# Designing a minibinder against a MarR family regulator

How can a small helical protein grip a surface that mixes hydrocarbon with charge? Our target, a MarR family transcriptional regulator from Natronomonas, offers nonpolar side chains among acids, arginines and loops. Covering the nonpolar ones releases water favorably, but covering a polar group costs energy unless the binder supplies a partner for it.

Target sequence: MSRDDDPVELGVQLLARLEHEELSLAELIDRIETITTHPETTRAILEEAETRGHITRDGDTVKPTAGRFLSFESEVVSREGDFDCQRCGASISTGYFMKLQAGEHGPFGSSCIRKVTGRE

Starting binder, 72 residues: MRLNLEGLSLEEVRRLHAAFYIFTQRERRELRRRRRDIEDDEELEEILDRFRERAKEIKVQFYEKEYELERR

Predicted starting complex, target first:
């Protein structure tokens, strides 16, 4: 509960696990919006992630720093239920959740969790 | 749709961005309220999807302009 109340920390941890070589700003905002759509919170996530060295700005693009990628075998859990995907809003029966240190982040459909993390 | 944000300061763009955010939150709440009144309405779901996509297109332009201005 209290860990889920810190969207800045959750967002920074998400950005620390991205596998993309580079993202447009629009693509980066898309990933942050799975956590928050609030403009000031979004800016705080970007600023803190850059300060911690998880991303760098390079012209019109953003590059995640090569860090420890999320292990889908041990750091993603699936649950059966009635969910709305946190990225696209679609109704799904299997929800995938990322296990971040600040808390679990999800649910996502299988294609959306891969897109968010940069695995596909 | 392309916004014309030329000539605005970073502070002015951020104020417009905040106003747009408030507007989208109000509209999203109103559309969800209507959804509860009319269950299984495929047309309303399409309207909600279209609103989300268009709002995202506009929101990104605010972030892009802010990013540009921060580099000056």
């Amino acid at each position: 509960m209290s860990r889920d109340d810190d969207p800045v920390e959750l967002g920074v941890q998400l950005l620390a696990r991205l596998e993309h070589e580079e993202l447009s700003l629009a693509e980066l905002i898309d990933r942050i919006e799975t956590i928050t759509t609030h403009p000031e919170t979004t800016r705080a996530i970007l600023e803190e992630a850059e300060t911690r060295g998880h991303i760098t700005r390079d012209g019109d693009t953003v590059k995640p720093t090569a860090g420890r990628f999320l292990s889908f075998e041990s750091e993603v859990v699936s649950r059966e239920g009635d969910f709305d995907c946190q990225r696209c809003g679609a109704s799904i029966s299997t929800g995938y959740f990322m296990k971040l240190q600040a808390g679990e982040h999800g649910p996502f459909g299988s294609s959306c969790i891969r897109k968010v993390t940069g695995r596909e | 749709m392309r916004l014309n944000l030329e000539g605005l300061s970073l502070e002015e763009v951020r104020r417009l961005h905040a106003a747009f955010y408030i507007f989208t939150q109000r509209e999203r709440r109103e559309l969800r309220r209507r959804r509860r009144d009319i269950e299984d309405d495929e047309e309303l779901e399409e309207i909600l999807d279209r609103f989300r996509e268009r709002a995202k297109e506009i929101k990104v332009q605010f972030y892009e302009k802010e990013y540009e201005l921060e580099r000056r």

All structures and binding effects here come from computer modelling, not measurement. Mutations are always in the binder, and each mutant is built on the best design so far, initially the starting one.

## 1. H17W

The H17W mutant's engagement with the target likely fades. On the binder's first helix, tryptophan rests against target P39 just as histidine does, while binder E70 loses its salt bridge to target R57. The larger ring finds no new partner, so its bulk may be a liability.

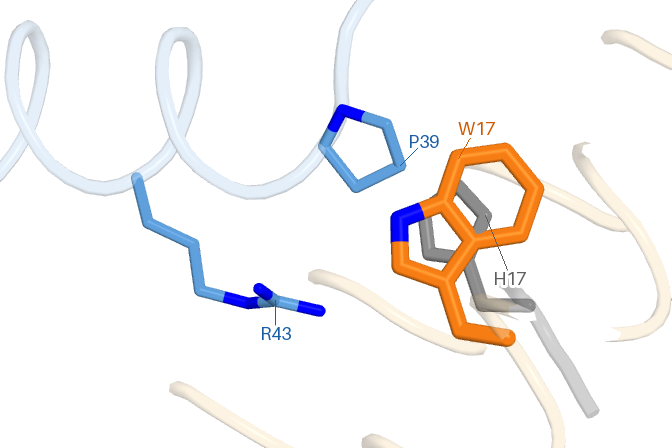
H17W beside target P39 and R43, with the old side chain gray, the new one orange and target residues blue. In every panel, a dashed line is a polar contact in that particular model; the text counts only contacts that most of the models share.

## 2. H17W, E64D, Y67H

Set against the best design so far, this triple mutant shows inferior predicted binding. Binder W17 still meets target P39. On the second helix, H67 keeps tyrosine's contact with target R57, and D64 only grazes the target, as glutamate does. Binder E70 again loses its salt bridge. H17W is unfavorable alone, so we cannot judge the other mutations.

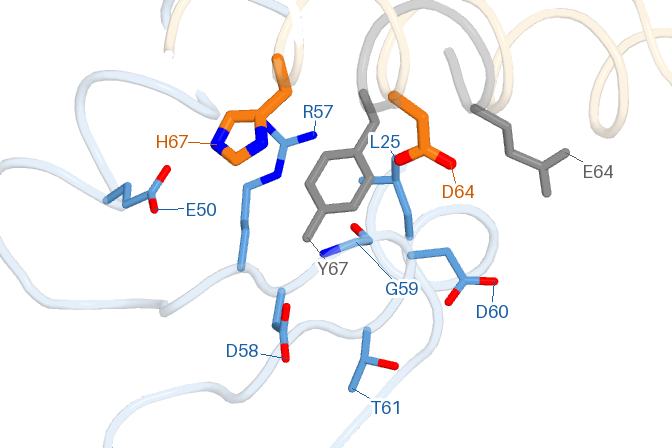
Y67H and E64D near target L25, R57, G59 and D60.

## 3. Y63N

Carrying Y63N, the binder is predicted to bind far worse. The original tyrosine lies against target I29 and T42 and hydrogen-bonds to T42; with asparagine, no reliable binding arrangement emerges. A short polar side chain probably cannot replace the ring's nonpolar surface.

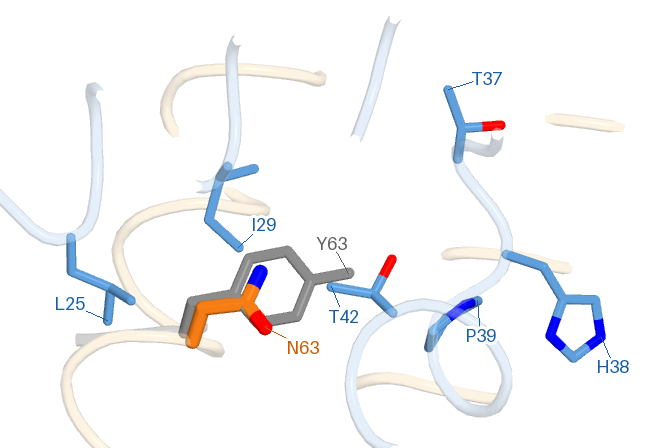
Y63N amid target L25, I29, P39 and T42.

## 4. Y21N, R52Q, Y67L

With Y21N, R52Q and Y67L installed, we expect a far inferior binder. Originally, Y21 covers target T37, H38 and P39, R52 hydrogen-bonds to the backbone of target C88, and Y67 leans on target R57. The mutant cannot be placed with confidence, and no single mutation can be blamed.

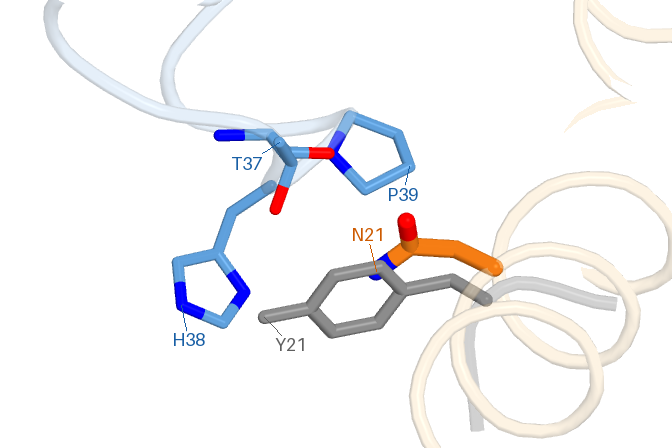
Y21N beside target T37, H38 and P39.

## 5. R52Y

For R52Y, predicted binding holds about steady. Arginine's hydrogen bond to the target C88 backbone disappears, and tyrosine makes no lasting contact, which suggests that this bond is dispensable. The starting design stays in place.

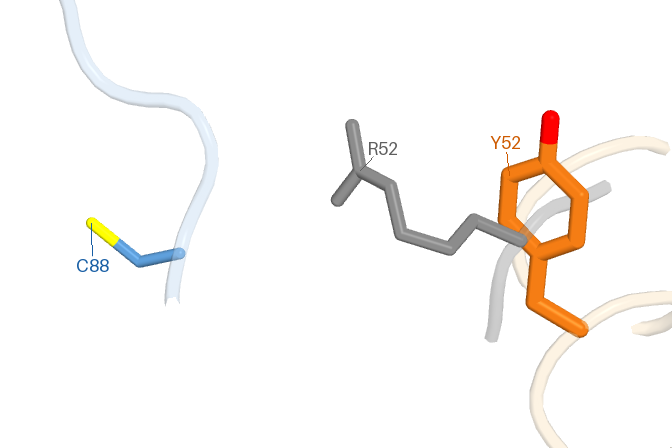
R52Y near target C88.

## 6. E64N

The E64N mutant's engagement with the target likely intensifies. Glutamate merely brushes target L25, whereas asparagine hydrogen-bonds to target R57 and D60. A neutral amide can both accept and donate, which plausibly suits these oppositely charged neighbors. Binder Y67 also gains a hydrogen bond to the R57 backbone, although binder E70 loses its salt bridge. E64N is carried forward.

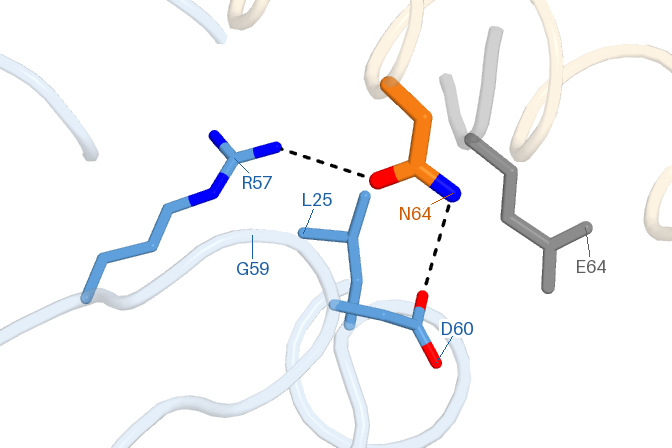
E64N among target L25, R57, G59 and D60.

## 7. E66P

Compared with the new best design, E66P gives far inferior modelled binding. Glutamate lies against target R43 and forms a salt bridge with it; proline does neither. Binder K56 also loses its salt bridge to target D30, and binder Y63 its hydrogen bond to target T42. Proline lacks a backbone NH and may distort the second helix.

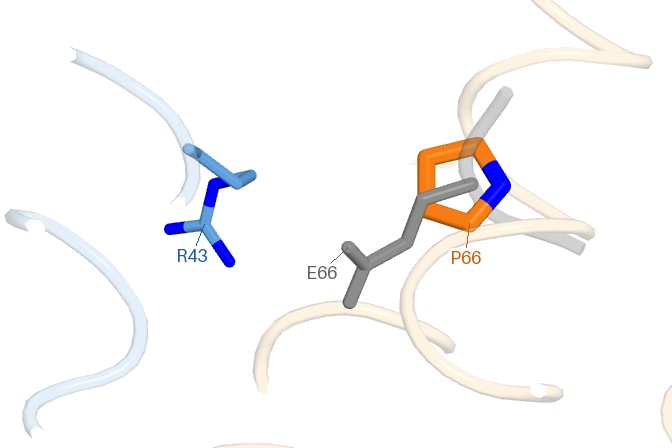
E66P beside target R43.

## 8. H17K

Carrying H17K, the binder is expected to bind far worse. Lysine preserves the contact with target P39, and polar bonds appear elsewhere, but binder Y63 and Y67 lose their hydrogen bonds to target T42 and R57. Positive charge near target R43 may be unwelcome, though the contacts do not establish this.

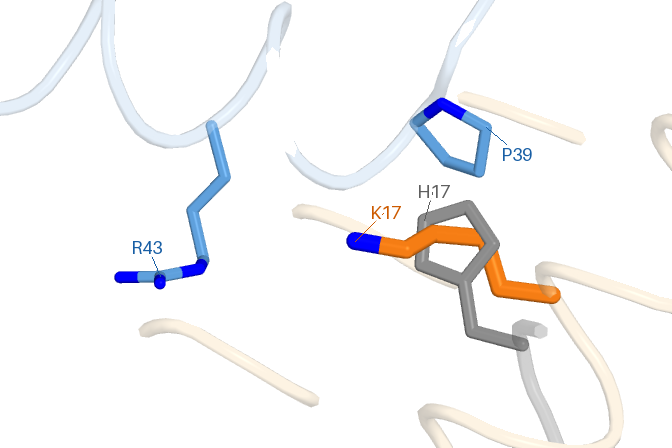
H17K near target P39 and R43.

## 9. Q25N, K59D, Y63Q

With Q25N, K59D and Y63Q installed, the model points to a far inferior binder, and it finds no dependable fit. Binder Q25 has little contact to lose, but K59D puts an acid where lysine pairs with target E33, and Y63Q removes the ring covering target I29, P39, T42 and R43. Either could be costly.

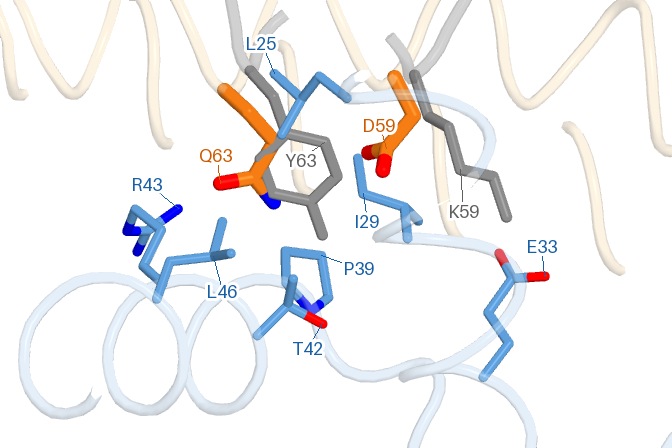
Y63Q and K59D near target I29, E33, P39, T42 and R43.

## 10. R14A, V60F, E66Q

For R14A, V60F and E66Q together, predicted binding deteriorates sharply. Alanine removes a like-charge encounter with target R43, but also the packing against it. Binder position 60 shifts from target L25 and A26 to A26 and I29, and neutral Q66 gives up the R43 salt bridge. Binder K56 loses its bridge too. The individual costs cannot be separated.

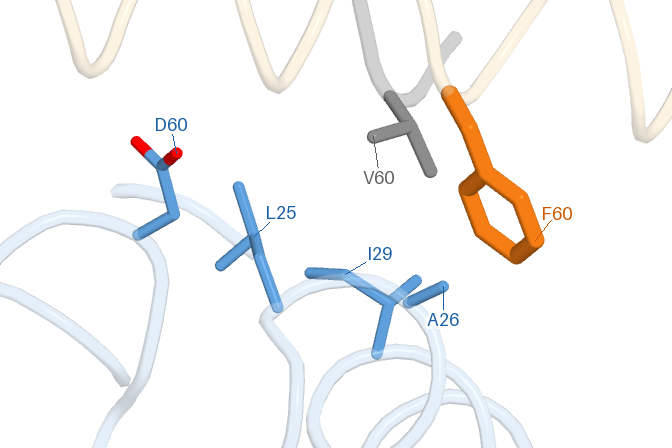
V60F beside target L25, A26 and I29.

## 11. Y21M, Y67F, R71E

Engagement with the target likely fades greatly for the Y21M, Y67F, R71E mutant. Methionine keeps target T37 and P39 but misses H38. Phenylalanine touches target L46 and R57 but loses tyrosine's hydrogen bond to the R57 backbone, and R71E abolishes a salt bridge with target E50. The whole binder shifts, so the damage may extend beyond these positions.

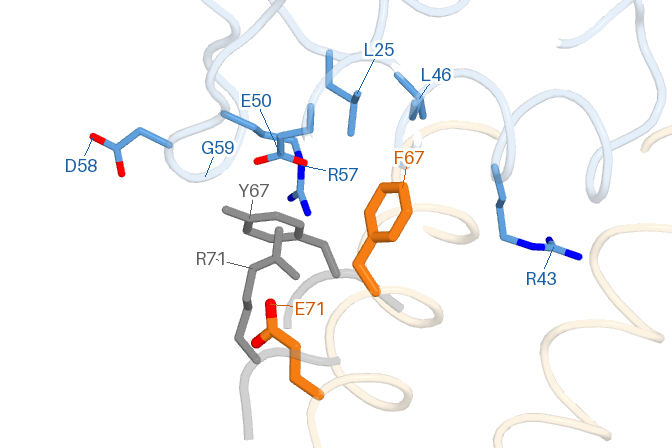
Y67F and R71E near target L46, E50 and R57.

## 12. Y63F

Set against the best design so far, Y63F has practically indistinguishable predicted binding. Phenylalanine still covers target I29, P39 and T42, while giving up the T42 hydrogen bond and the R43 contact. Recalling Y63N, we infer that the ring matters more than the hydroxyl. Tyrosine is retained.

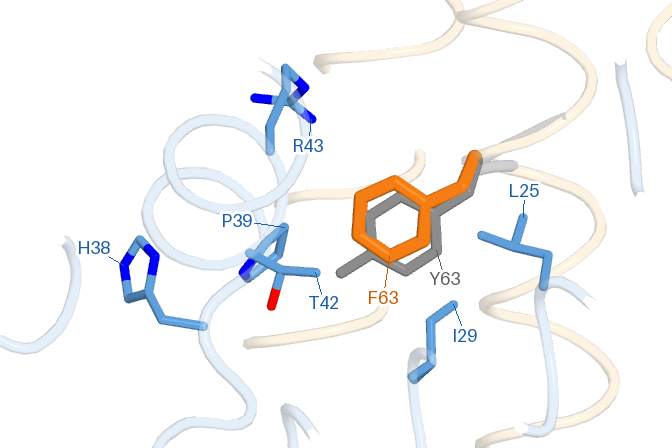
Y63F amid target I29, P39, T42 and R43.

## 13. E66D

Carrying E66D, the binder is predicted to bind much like the best design so far. Aspartate is one methylene shorter, yet keeps both the packing and the salt bridge with target R43. Either acid apparently reaches, and glutamate stays.

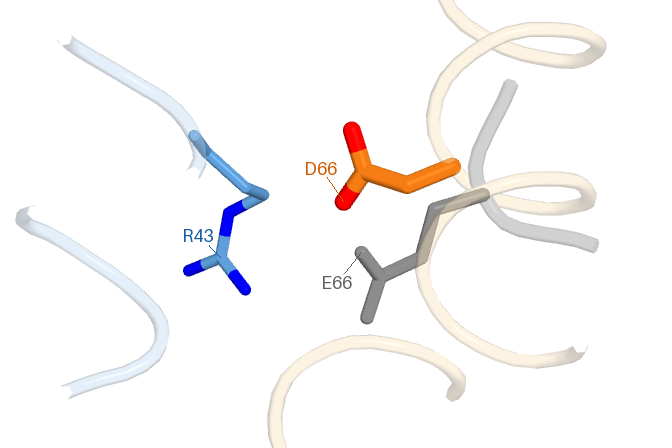
E66D beside target R43.

## 14. E66I

With E66I installed, we expect an inferior binder. Isoleucine still touches target R43 but cannot pair with its charge. New salt bridges from binder R14 to target E40 and binder E70 to R43 apparently do not compensate. Together with E66D, this argues for a negative charge at position 66.

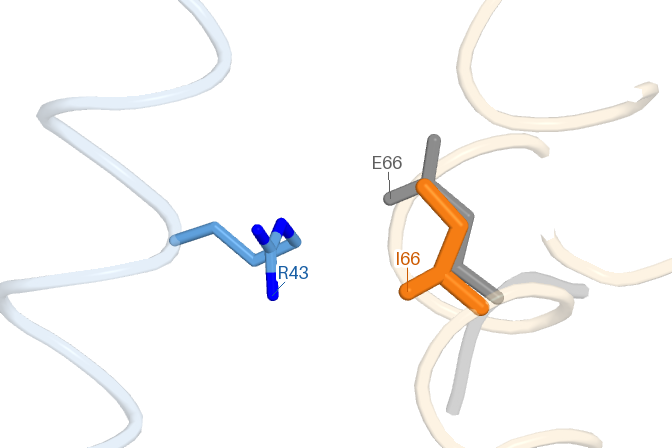
E66I next to target R43.

## 15. Y63W

For Y63W, predicted binding deteriorates. Tryptophan covers the same target residues as tyrosine but lacks the T42 hydrogen bond, a loss that phenylalanine tolerates. More tellingly, neighboring binder N64 loses its bonds to target R57 and D60. The larger ring probably disturbs the local fit.

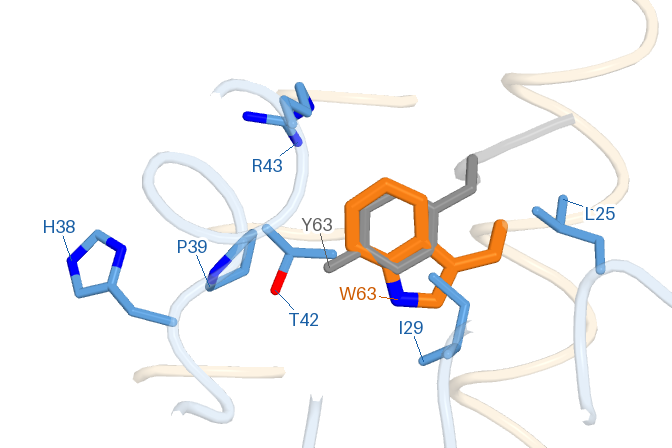
Y63W amid target I29, P39, T42 and R43.

## 16. N64W

The N64W mutant's engagement with the target likely weakens. Tryptophan presses against target L25, R57 and D60 in place of asparagine's hydrogen bonds, and binder Y67 loses its bond to the R57 backbone. Covering these charged residues seems a poor substitute for bonding with them.

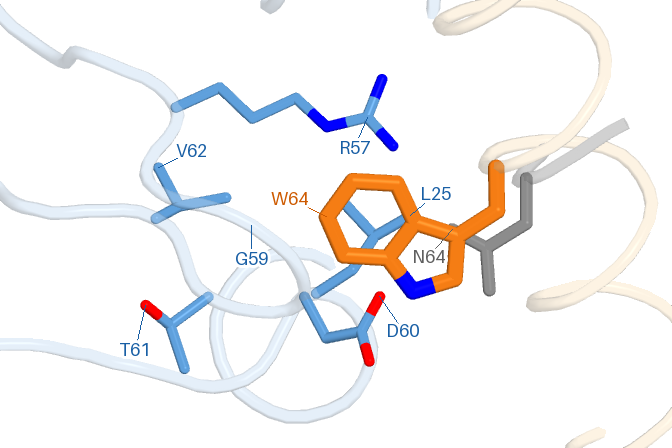
N64W among target L25, R57, G59 and D60.

## 17. K56R

Compared with the best design so far, K56R shows superior modelled binding. Lysine pairs only with target D30. Arginine bridges D30 and E33 and also lies against A26 and D30. Its broad guanidinium group plausibly suits acids spaced a helical turn apart. K56R joins E64N.

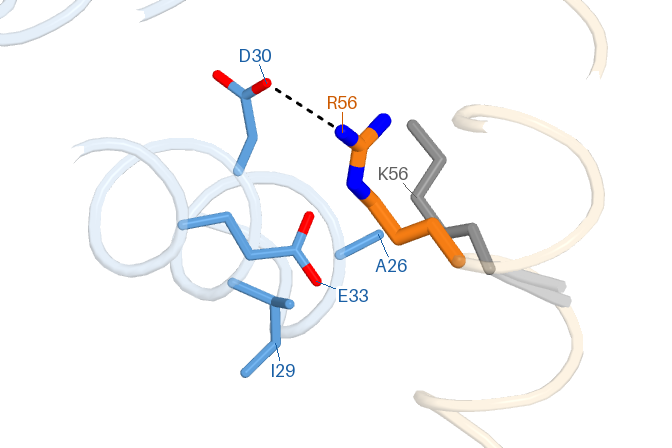
K56R beside target A26, I29, D30 and E33.

## 18. Y21H, D41K, E45L

Carrying Y21H, D41K and E45L, the binder is predicted to bind better. Histidine keeps tyrosine's packing on target T37, H38 and P39 and adds hydrogen bonds to H38 and the T37 backbone. On the second helix, the original acids make no persistent contact, whereas K41 hydrogen-bonds to target S91 and L45 rests on target G89 and A90. Any of these could contribute, and all three mutations are carried forward.

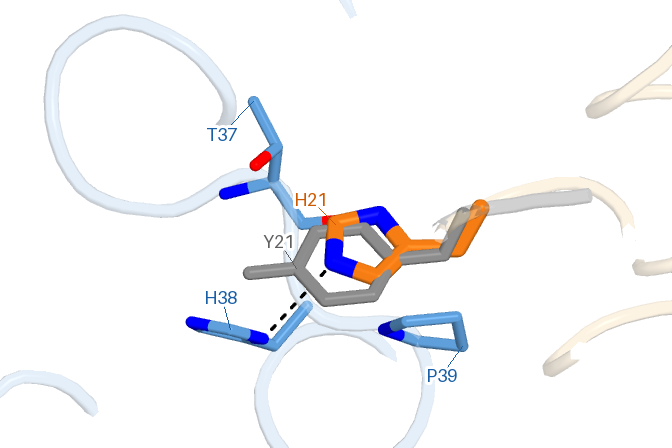
Y21H beside target T37, H38 and P39.

## 19. L31I

With L31I installed, we expect a roughly equivalent binder. Neither isomer makes stable contact with the target from this first-helix position, so the interface has little reason to change. Leucine is kept.

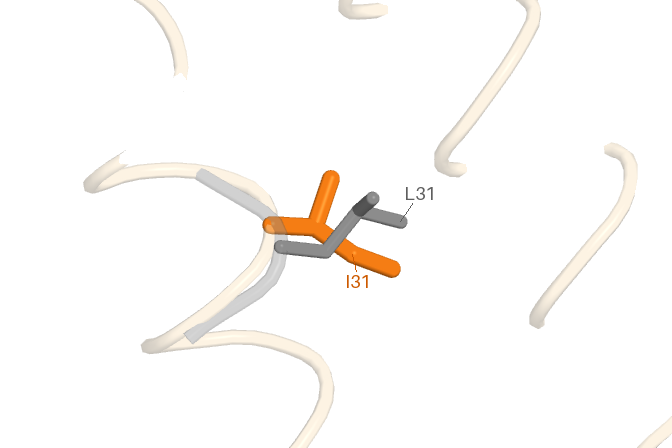
L31I, with no target residue close enough to be drawn.

## What this target wants from a binder

The best design overall is mutant 18, which combines Y21H, D41K, E45L, K56R and E64N. Its modelled interface is confident, and its predicted binding is far better than that of the start.

Final sequence: MRLNLEGLSLEEVRRLHAAFHIFTQRERRELRRRRRDIEDKEELLEILDRFRERAREIKVQFYNKEYELERR

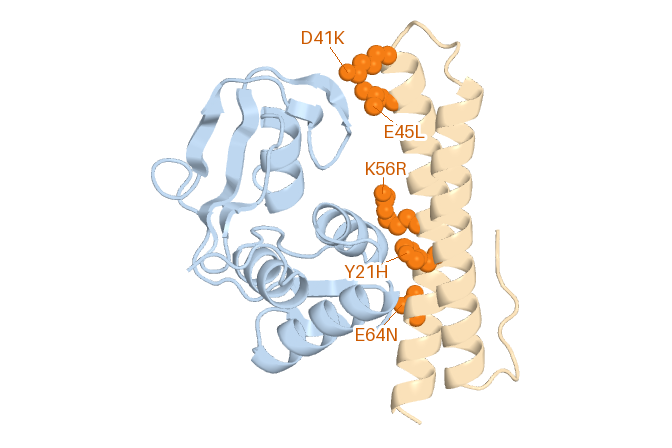
The final complex, with the target pale blue, the binder pale orange and side chains that differ from the start as orange spheres.

The predictions favor an interface carried mainly by the binder's second helix. Position 63 needs a tyrosine or phenylalanine ring over target I29, P39 and T42. Around it, they favor complementary polar groups: arginine at 56 for target D30 and E33, asparagine at 64 for target R57 and D60, and either acid at 66 for target R43. Binder K59, V60 and Y67 also make contacts, but are never mutated alone.

On the first helix, histidine is preferred at 17, against target P39. Binder H21 at the target's T37–H38 loop is favored together with K41 and L45 at its G89–S91 strand, though only as a set.

The predictions disfavor tryptophan at 17, 63 or 64, lysine at 17, asparagine at 63, and proline or isoleucine at 66. At this site, matching size and polarity appears to matter more than adding bulk.